# Nanobody design against Weissella YdaF

The target is the YdaF protein from Weissella: MGELKTRLANLTQFESERLVMRHAVETDAADMYELFHDPEVTRWIHVPVPESVAETLEYSIRRYHLADPLGKYVLIEKASGKMIGSIDIRLTEKNASAETGYVLNHDYWGAGYMTEALKAVIRVGFEQLGLHRIESYHAPANAASGRVMQRAGMTYEGRLRDYERLPNGTFVDSNVYSILKTEYDH

The starting nanobody and first template, numbered sequentially: QVQLVESGGGSVQAGGSLRLSCAASGYIDGIVLMAWFRQAPGKGDERVAVIRLFSGKTNYADSVKGRFTISQDNAKNTVYLQMNSLKPEDTALYYCASYGFRGPFSFIANWGQGTQVTVSS

Backbone model:
């Protein structure tokens, strides 16, 4: 197991001003269901909307989060204890780099939570994991996601043509943002 | 990693039936849904059927509704496509896909190699 993977495995929890990022637990299932059962949240993600808390518990919590918790976090709002989103860190160890993706409960949009969480991932990624580069992708039409990346200090690198094949078989572009350790330090 | 192996293709006369199988192996615990696609000569890919593995709920393309049925055997990690009342326009390479999470907001798809179905007049 590489040094980066070991450091990520040891990063079981971290915080921002208003959020705790921790691994999921089974009791997050109801908040997770609320998050993904909202068409505004799922507009830009190509997964089926969950049909029940039980389906969410089995697939999102048990089979995704709990089966392999490495780099997978939920966002807990400190004020309420509510799980309001999730964010992850997916390593490319040979490059000392990671990809991050995120989602936030619609009721919590417009208050800077996602930018705060992304900045926290960037901070721990460079300061605790020792990454060289962190990147994230968004659908070009999802300008709000791009704005989050910009506010977190990431740089737009380009539009990747036919980068993702959707579950319906069609191909779509992705915009890519990144931040380098040397940029973070300055 | 998920591997998908299709079987059951072949040649049949119009009006006939075939049953396709798609067996999943490898890291299968995270699969949320499975689907059948087809690629006919000179046409793009068409998703003909999809099944949610937890609930068993299904959806079909209009072109196959009432004739095709997708089903699952969770003990074998296998989905089936029962194809009845076959027509020459059903001639295609049929392949399956499985879908699981890659990140908090995206699926990762795994694709099978496909099995050929040929329907003659």
């Amino acid at each position: 197991m590489g040094e980066l993977k070991t450091r990520l495995a040891n990063l079981t929890q971290f915080e921002s001003e208003r959020l705790v990022m921790r691994h999921a637990v089974e009791t997050d299932a109801a908040d997770m269901y609320e998050l993904f059962h909202d068409p505004e949240v799922t507009r830009w993600i190509h997964v089926p909307v969950p049909e029940s808390v039980a389906e969410t518990l089995e697939y999102s919590i048990r089979r995704y989060h709990l089966a392999d918790p490495l780099g997978k976090y939920v966002l807990i709002e400190k004020a309420s204890g509510k799980m309001i989103g999730s964010i992850d860190i997916r390593l490319t160890e040979k490059n000392a780099s990671a990809e991050t993706g995120y989602v936030l409960n619609h009721d919590y949009w417009g208050a800077g939570y996602m930018t705060e969480a992304l900045k926290a991932v960037i901070r721990v990624g460079f300061e605790q994991l020792g990454l060289h580069r962190i990147e994230s992708y968004h659908a070009p039409a999802n300008a709000a996601s791009g704005r989050v990346m910009q506010r977190a200090g990431m740089t737009y690198e380009g539009r990747l043509r036919d980068y993702e094949r959707l579950p319906n078989g069609t191909f779509v572009d992705s915009n890519v943002y990144s931040i380098l350790k040397t940029e973070y330090d300055h | 990693q998920v591997q998908l192996v299709e079987s059951g293709g072949g040649s049949v006369q119009a009006g006939g039936s075939l049953r396709l199988s798609c067996a999943a192996s490898g890291y299968i615990d995270g699969i949320v849904l499975m689907a059948w696609f087809r690629q006919a000569p000179g046409k793009g890919d068409e998703r003909v059927a999809v099944i949610r593995l937890f609930s068993g709920k299904t959806n079909y393309a209009d072109s196959v509704k009432g004739r095709f049925t997708i089903s699952q055997d969770n003990a074998k990690n296998t989905v089936y496509l029962q194809m009845n009342s076959l027509k020459p326009e059903d001639t295609a390479l049929y392949y399956c896909a499985s879908y699981g999470f890659r990140g908090p907001f995206s699926f990762i798809a795994n694709w099978g190699q496909g099995t050929q179905v040929t329907v003659s007049s």

Every structure and binding effect here comes from computation, not measurement.

## Around the target's Pro48 and Tyr59

Consider arginine in place of the binder's Leu33 (CDR1) and valine in place of Phe107 (CDR3). Does this raise, lower or preserve binding?

Prediction: It lowers it. Valine keeps the target's Val47 and Pro167 but trades Pro48 for His46. Arginine still lies against Pro48, a nonpolar surface that may suit its charge poorly.

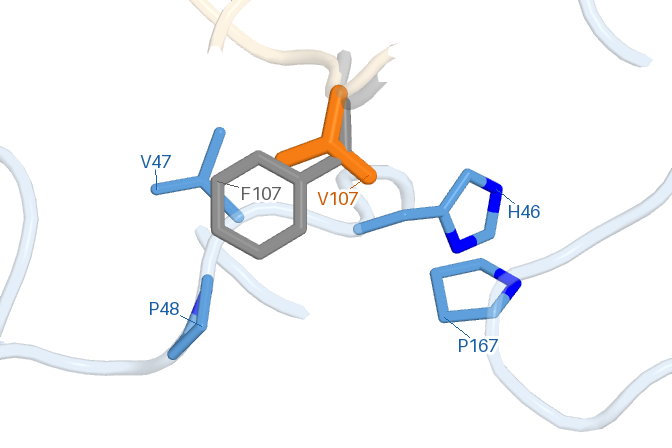
Valine in place of Phe107 near target Val47, Pro48 and Pro167, with old side chains gray, new ones orange and target residues blue. These views use one predicted model apiece and draw its polar contacts as dashes; the text counts only contacts that most of the models share.

Would a design with leucine in place of both Val32 (CDR1) and Phe107 be preferred over the template?

Prediction: No, the template binds better. Position 32 stays against the target's Tyr59, while Leu107 exchanges Pro48 for His46. The binder's framework Phe37 also loses target Asn168. Neither replacement can be singled out.

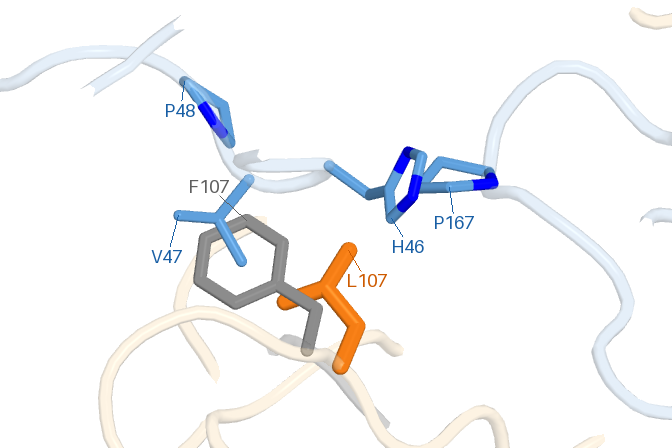
Leucine in place of Phe107 near target His46, Val47, Pro48 and Pro167.

True or false: with leucine in place of Asp29 (CDR1) and tyrosine in place of Leu53 (CDR2), binding weakens.

Prediction: True. Position 29 keeps its backbone hydrogen bond to the target's Arg63, and position 53 still only grazes Tyr59, so the contacts leave the decline unexplained.

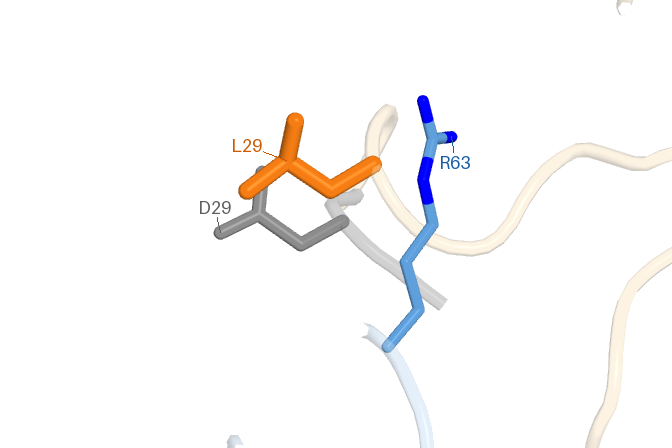
Leucine in place of Asp29 beside target Arg63.

What happens to binding with histidine in place of Arg52 and leucine in place of Phe54, both in CDR2?

Prediction: It falls sharply, and no reliable complex emerges. In the template, Arg52 forms salt bridges with the target's Glu51 and Glu55 and hydrogen-bonds to Val49's backbone, while Phe54 covers helical Ala54, Glu55, Glu58 and Tyr59. Shorter, mostly neutral histidine and ringless leucine probably cannot hold this patch.

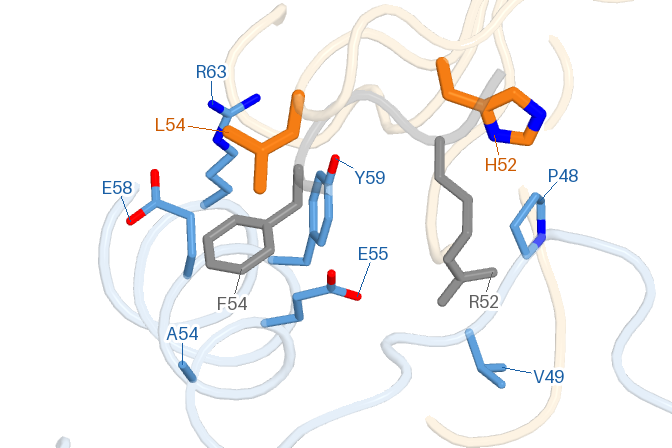
Histidine in place of Arg52 and leucine in place of Phe54 near target Val49, Glu55 and Tyr59.

## CDR3 and its neighboring loops

Would valine in place of Phe105 and leucine in place of Phe107, both in CDR3, be preferred?

Prediction: Yes, this design binds better and becomes the template. Val105 keeps the target's Ile45 and swaps Gly101 for Val103; Leu107 keeps Val47 and Pro48 and swaps Pro167 for His46. Leu107 also appeared in a weaker design, so the gain may depend on the smaller Val105 beside it.

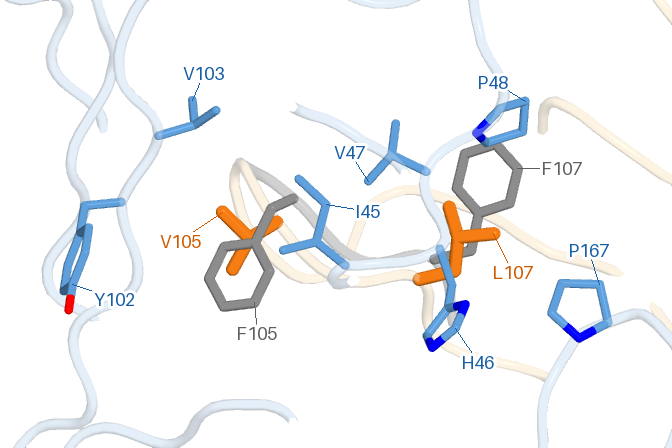
Valine in place of Phe105 and leucine in place of Phe107 near target Ile45, Val47 and Val103.

True or false: arginine in place of Gly30 (CDR1) and phenylalanine in place of Tyr99 (CDR3) weaken binding.

Prediction: False; binding is about equal, and the template stays. Arg30 gains a salt bridge to the target's Asp68, perhaps offset by repulsion from Lys72. Phe99 still rests on target Pro167 but lacks the hydroxyl that bonded to its backbone.

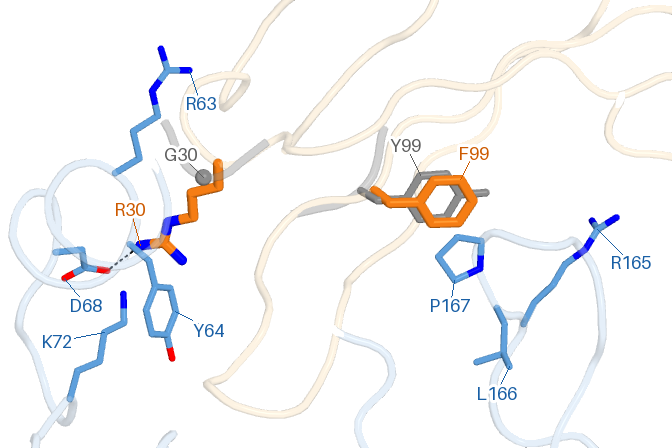
Phenylalanine in place of Tyr99 and arginine in place of Gly30 near target Pro167, Asp68 and Lys72.

Consider leucine in place of Ile31 (CDR1) and serine in place of Phe54. Which way does binding go?

Prediction: Down. Position 31 remains peripheral. Serine hydrogen-bonds to the target's Glu55 but no longer reaches Ala54 or Glu58, and the backbone bond to Tyr59 disappears. A small polar group seems a poor exchange for the broad ring.

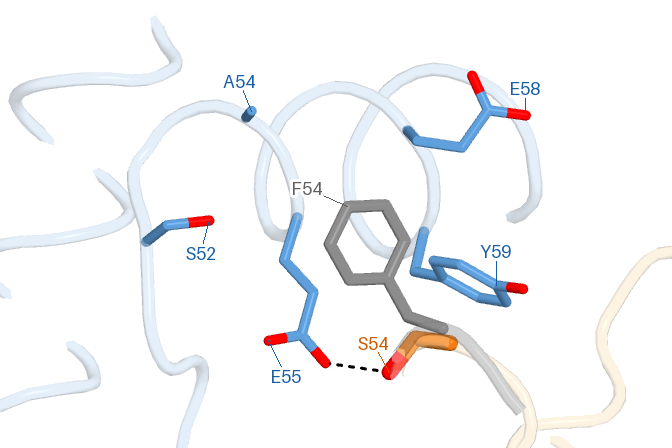
Serine in place of Phe54 near target Ala54, Glu55, Glu58 and Tyr59.

Would threonine in place of Leu53, with tryptophan in place of Arg102 and valine in place of Gly103 in CDR3, be preferred?

Prediction: No, the template binds far better. Thr53 gains a hydrogen bond to the target's Tyr59, but Arg102's salt bridge to target Glu99 goes, along with its uneasy proximity to Arg90. Both new CDR3 side chains lean on target Tyr64, and the nanobody shifts, suggesting crowding.

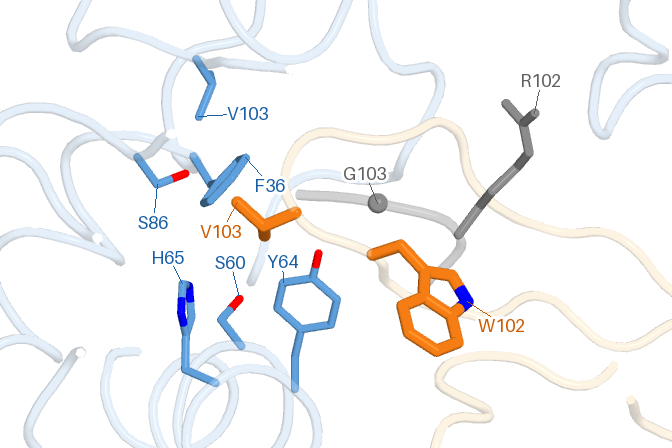
Tryptophan in place of Arg102 and valine in place of Gly103 near target Tyr64, with the old binder overlaid on the new pose.

True or false: valine in place of Ile31 and aspartate in place of both Leu33 and Ser106 (CDR3) weaken binding.

Prediction: False; it is roughly unchanged, and the template stays. Asp33 gives up packing on the target's Pro48 and Pro167, and Asp106 sits near like-charged Glu164. New backbone hydrogen bonds, from binder Val31 and Val32 to target Arg63 and Tyr59, may compensate.

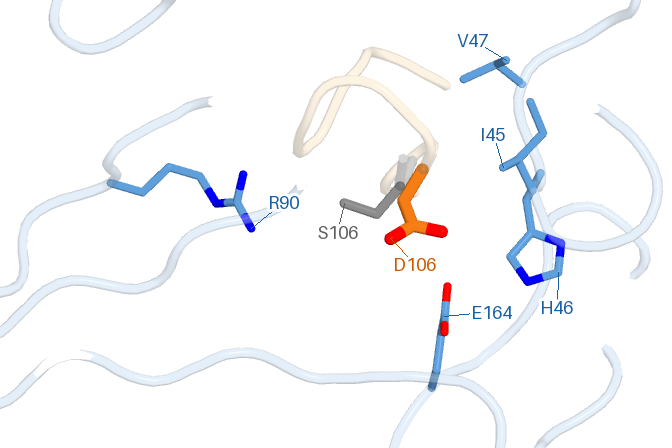
Aspartate in place of Ser106 near target Val47 and Glu164.

Consider glutamate in place of Asp29, arginine in place of Lys57 (CDR2) and phenylalanine in place of Val105. Is binding raised, lowered or preserved?

Prediction: Lowered. Arg57 keeps the salt bridge to the target's Glu51, and Glu29's backbone bonds to Arg63. Phe105 trades target Val103 for Gly101 and Tyr102 and adds a backbone bond to His46. These contacts do not explain the loss, though it fits a preference for valine at 105.

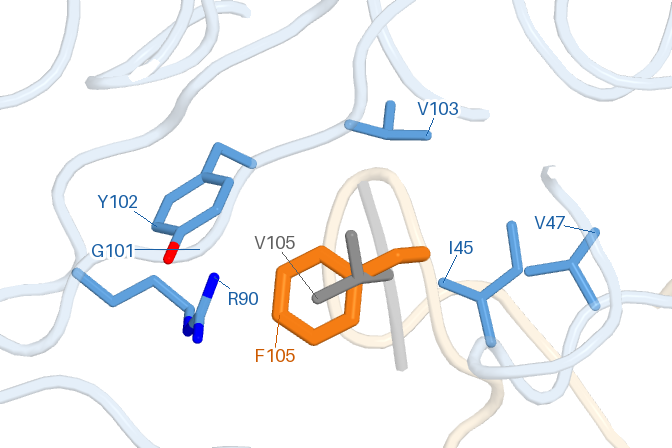
Phenylalanine in place of Val105 near target Ile45, Gly101, Tyr102 and Val103.

## The middle of CDR3

Would leucine in place of Phe101 and lysine in place of Pro104 be preferred?

Prediction: No, this design binds far worse. Leucine keeps the target's Val47 and Tyr64 but loses Tyr59 and Ser60. Lysine leaves proline's seat on target Asp88, Gly101 and Tyr102 for Phe36, Ser60 and Tyr64. Losing proline's rigidity may also loosen the loop.

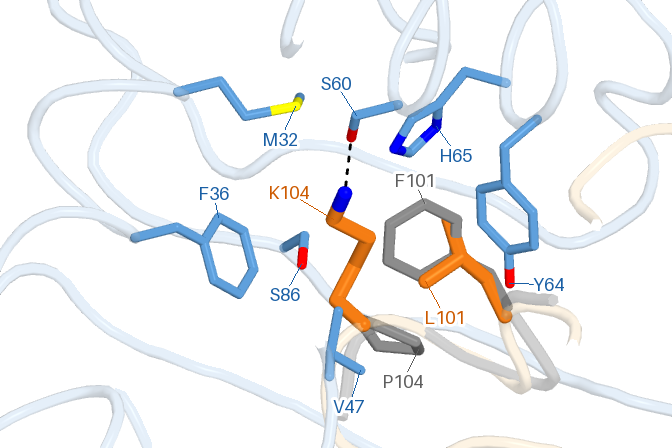
Lysine in place of Pro104 and leucine in place of Phe101 near target Phe36, Ser60 and Tyr64.

True or false: tryptophan in place of Arg102 and methionine in place of Gly103 weaken binding.

Prediction: True. Both settle on the target's Tyr64, and the salt bridge to Glu99 again disappears. Binder Phe101 and Val105 lose target Val47 and Ile45, so the added bulk seems to unseat its neighbors.

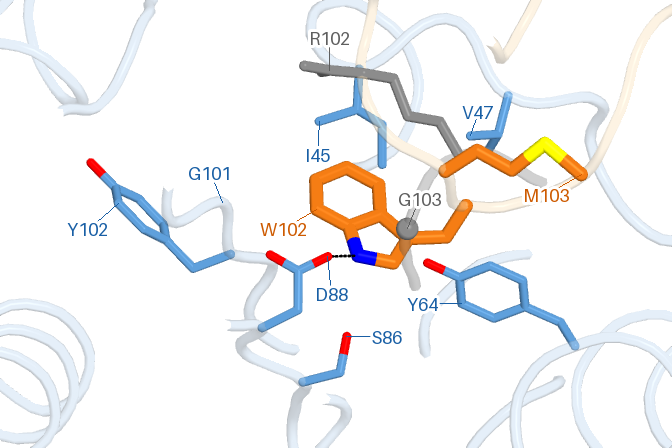
Tryptophan in place of Arg102 and methionine in place of Gly103 near target Tyr64, with the old binder overlaid on the new pose.

How does binding respond to glycine in place of Arg52, phenylalanine in place of Tyr99 and lysine in place of Pro104?

Prediction: It drops steeply. Glycine abandons the target's Val49, Glu51 and Glu55, and lysine again leaves the strands for Phe36, Ser60 and Tyr64. Phe99, tolerated earlier and still on target Pro167, is the least likely cause.

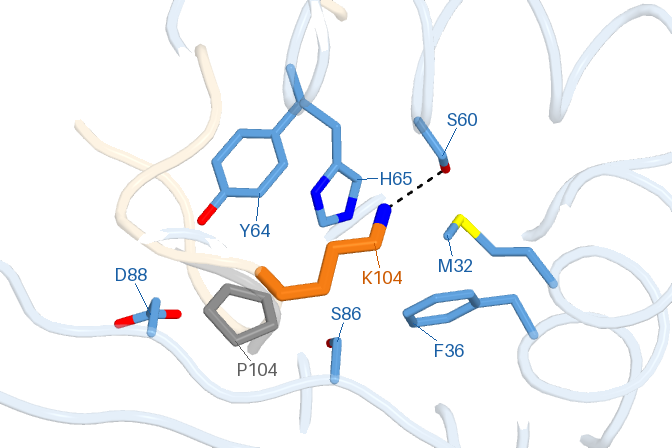
Lysine in place of Pro104 near target Phe36, Ser60, Tyr64 and Asp88.

## The target helix bearing Tyr59 and Arg63

Would threonine in place of Leu53, serine in place of Lys57 and phenylalanine in place of Tyr99 be preferred?

Prediction: Yes, this design binds better and is the new template. Where leucine barely reached the target, Thr53 hydrogen-bonds to Arg63 and, through its backbone, Tyr59. Ser57 exchanges a salt bridge for a hydrogen bond to target Glu51, and Phe99 stays on Pro167. Binder Ile31, Val32 and Ser55 also gain hydrogen bonds, a network that may explain the improvement.

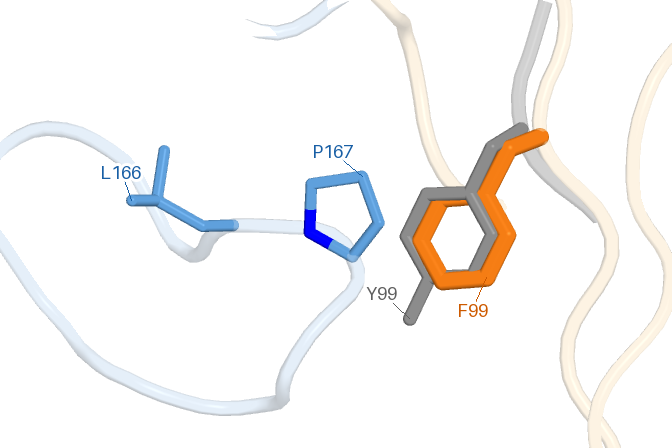
Phenylalanine in place of Tyr99 beside target Leu166 and Pro167.

True or false: leucine in place of Val32 and serine in place of Gly103 weaken binding.

Prediction: False; binding improves, and both replacements enter the template. The longer Leu32 keeps the target's Pro48 and Tyr59 and also reaches Arg63. Ser103, like glycine, only brushes Tyr64, Asp88 and Arg90. Leu32 was earlier part of a weaker design, so context probably matters.

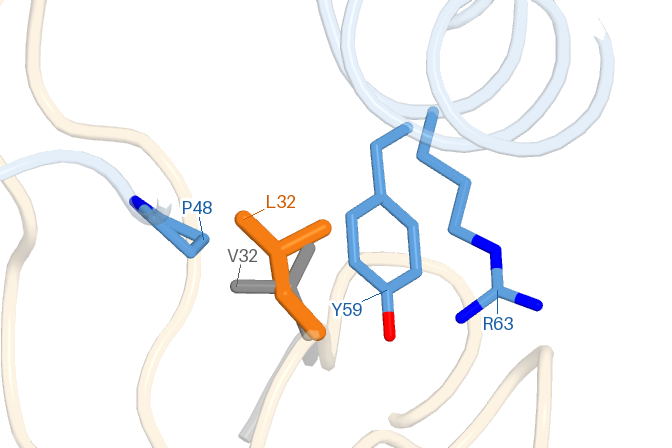
Leucine in place of Val32 near target Pro48, Tyr59 and Arg63.

Consider valine in place of Ile31 and leucine in place of Phe54. Does binding rise, fall or hold?

Prediction: It falls. Position 31 loses its backbone bond to the target's Arg63, Leu54 misses Ala54, and binder Leu32 loses its bond to Tyr59 and packing on Arg63. Smaller side chains appear to grip the helix less well.

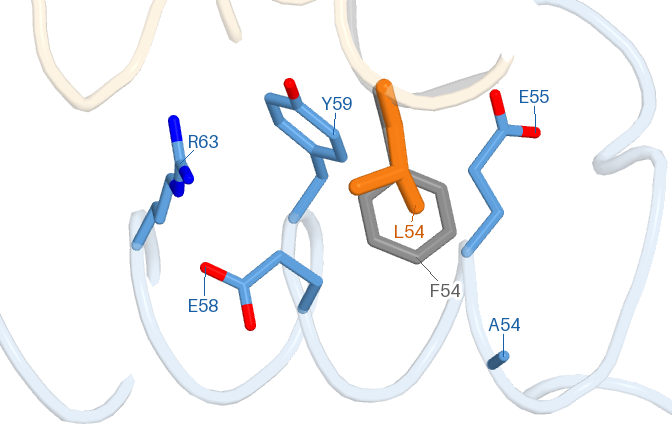
Leucine in place of Phe54 near target Ala54, Glu55, Glu58 and Tyr59.

## What YdaF asks of a binder

The best design carries Leu32, Thr53, Ser57, Phe99, Ser103, Val105 and Leu107, and is predicted to bind far better than the start, with a confidently modelled interface: QVQLVESGGGSVQAGGSLRLSCAASGYIDGILLMAWFRQAPGKGDERVAVIRTFSGSTNYADSVKGRFTISQDNAKNTVYLQMNSLKPEDTALYYCASFGFRSPVSLIANWGQGTQVTVSS

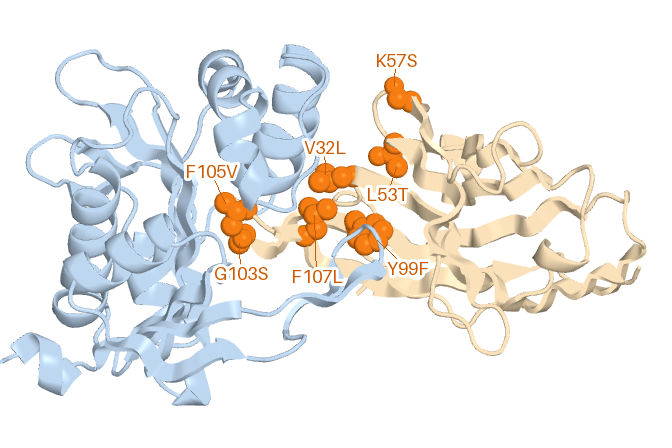
The final complex, with the target pale blue, the binder pale orange and side chains that differ from the start as orange spheres.

Since replacements always came in groups, individual preferences are inferences. In CDR2, the predictions favor positive Arg52 against the target's Glu51 and Glu55, aromatic Phe54 across the helix, and small hydrogen-bonding residues at 53 and 57. In CDR1, they favor Leu32 spanning target Pro48, Tyr59 and Arg63.

In CDR3, they favor aromatic Phe101 against target Tyr59 and Tyr64, Arg102 paired with target Glu99, compact Pro104 on the strands, and aliphatic Val105 and Leu107 along the target loop from Ile45 to Pro48. The ring at binder position 99 appears not to need a hydroxyl. Framework Asp45, Tyr95 and Trp111 meet the target's Arg165 but remain untested.

The predictions argue against shrinking the binder's Arg52 or Phe54, putting lysine at 104, or filling 102 and 103 with bulky hydrophobic side chains.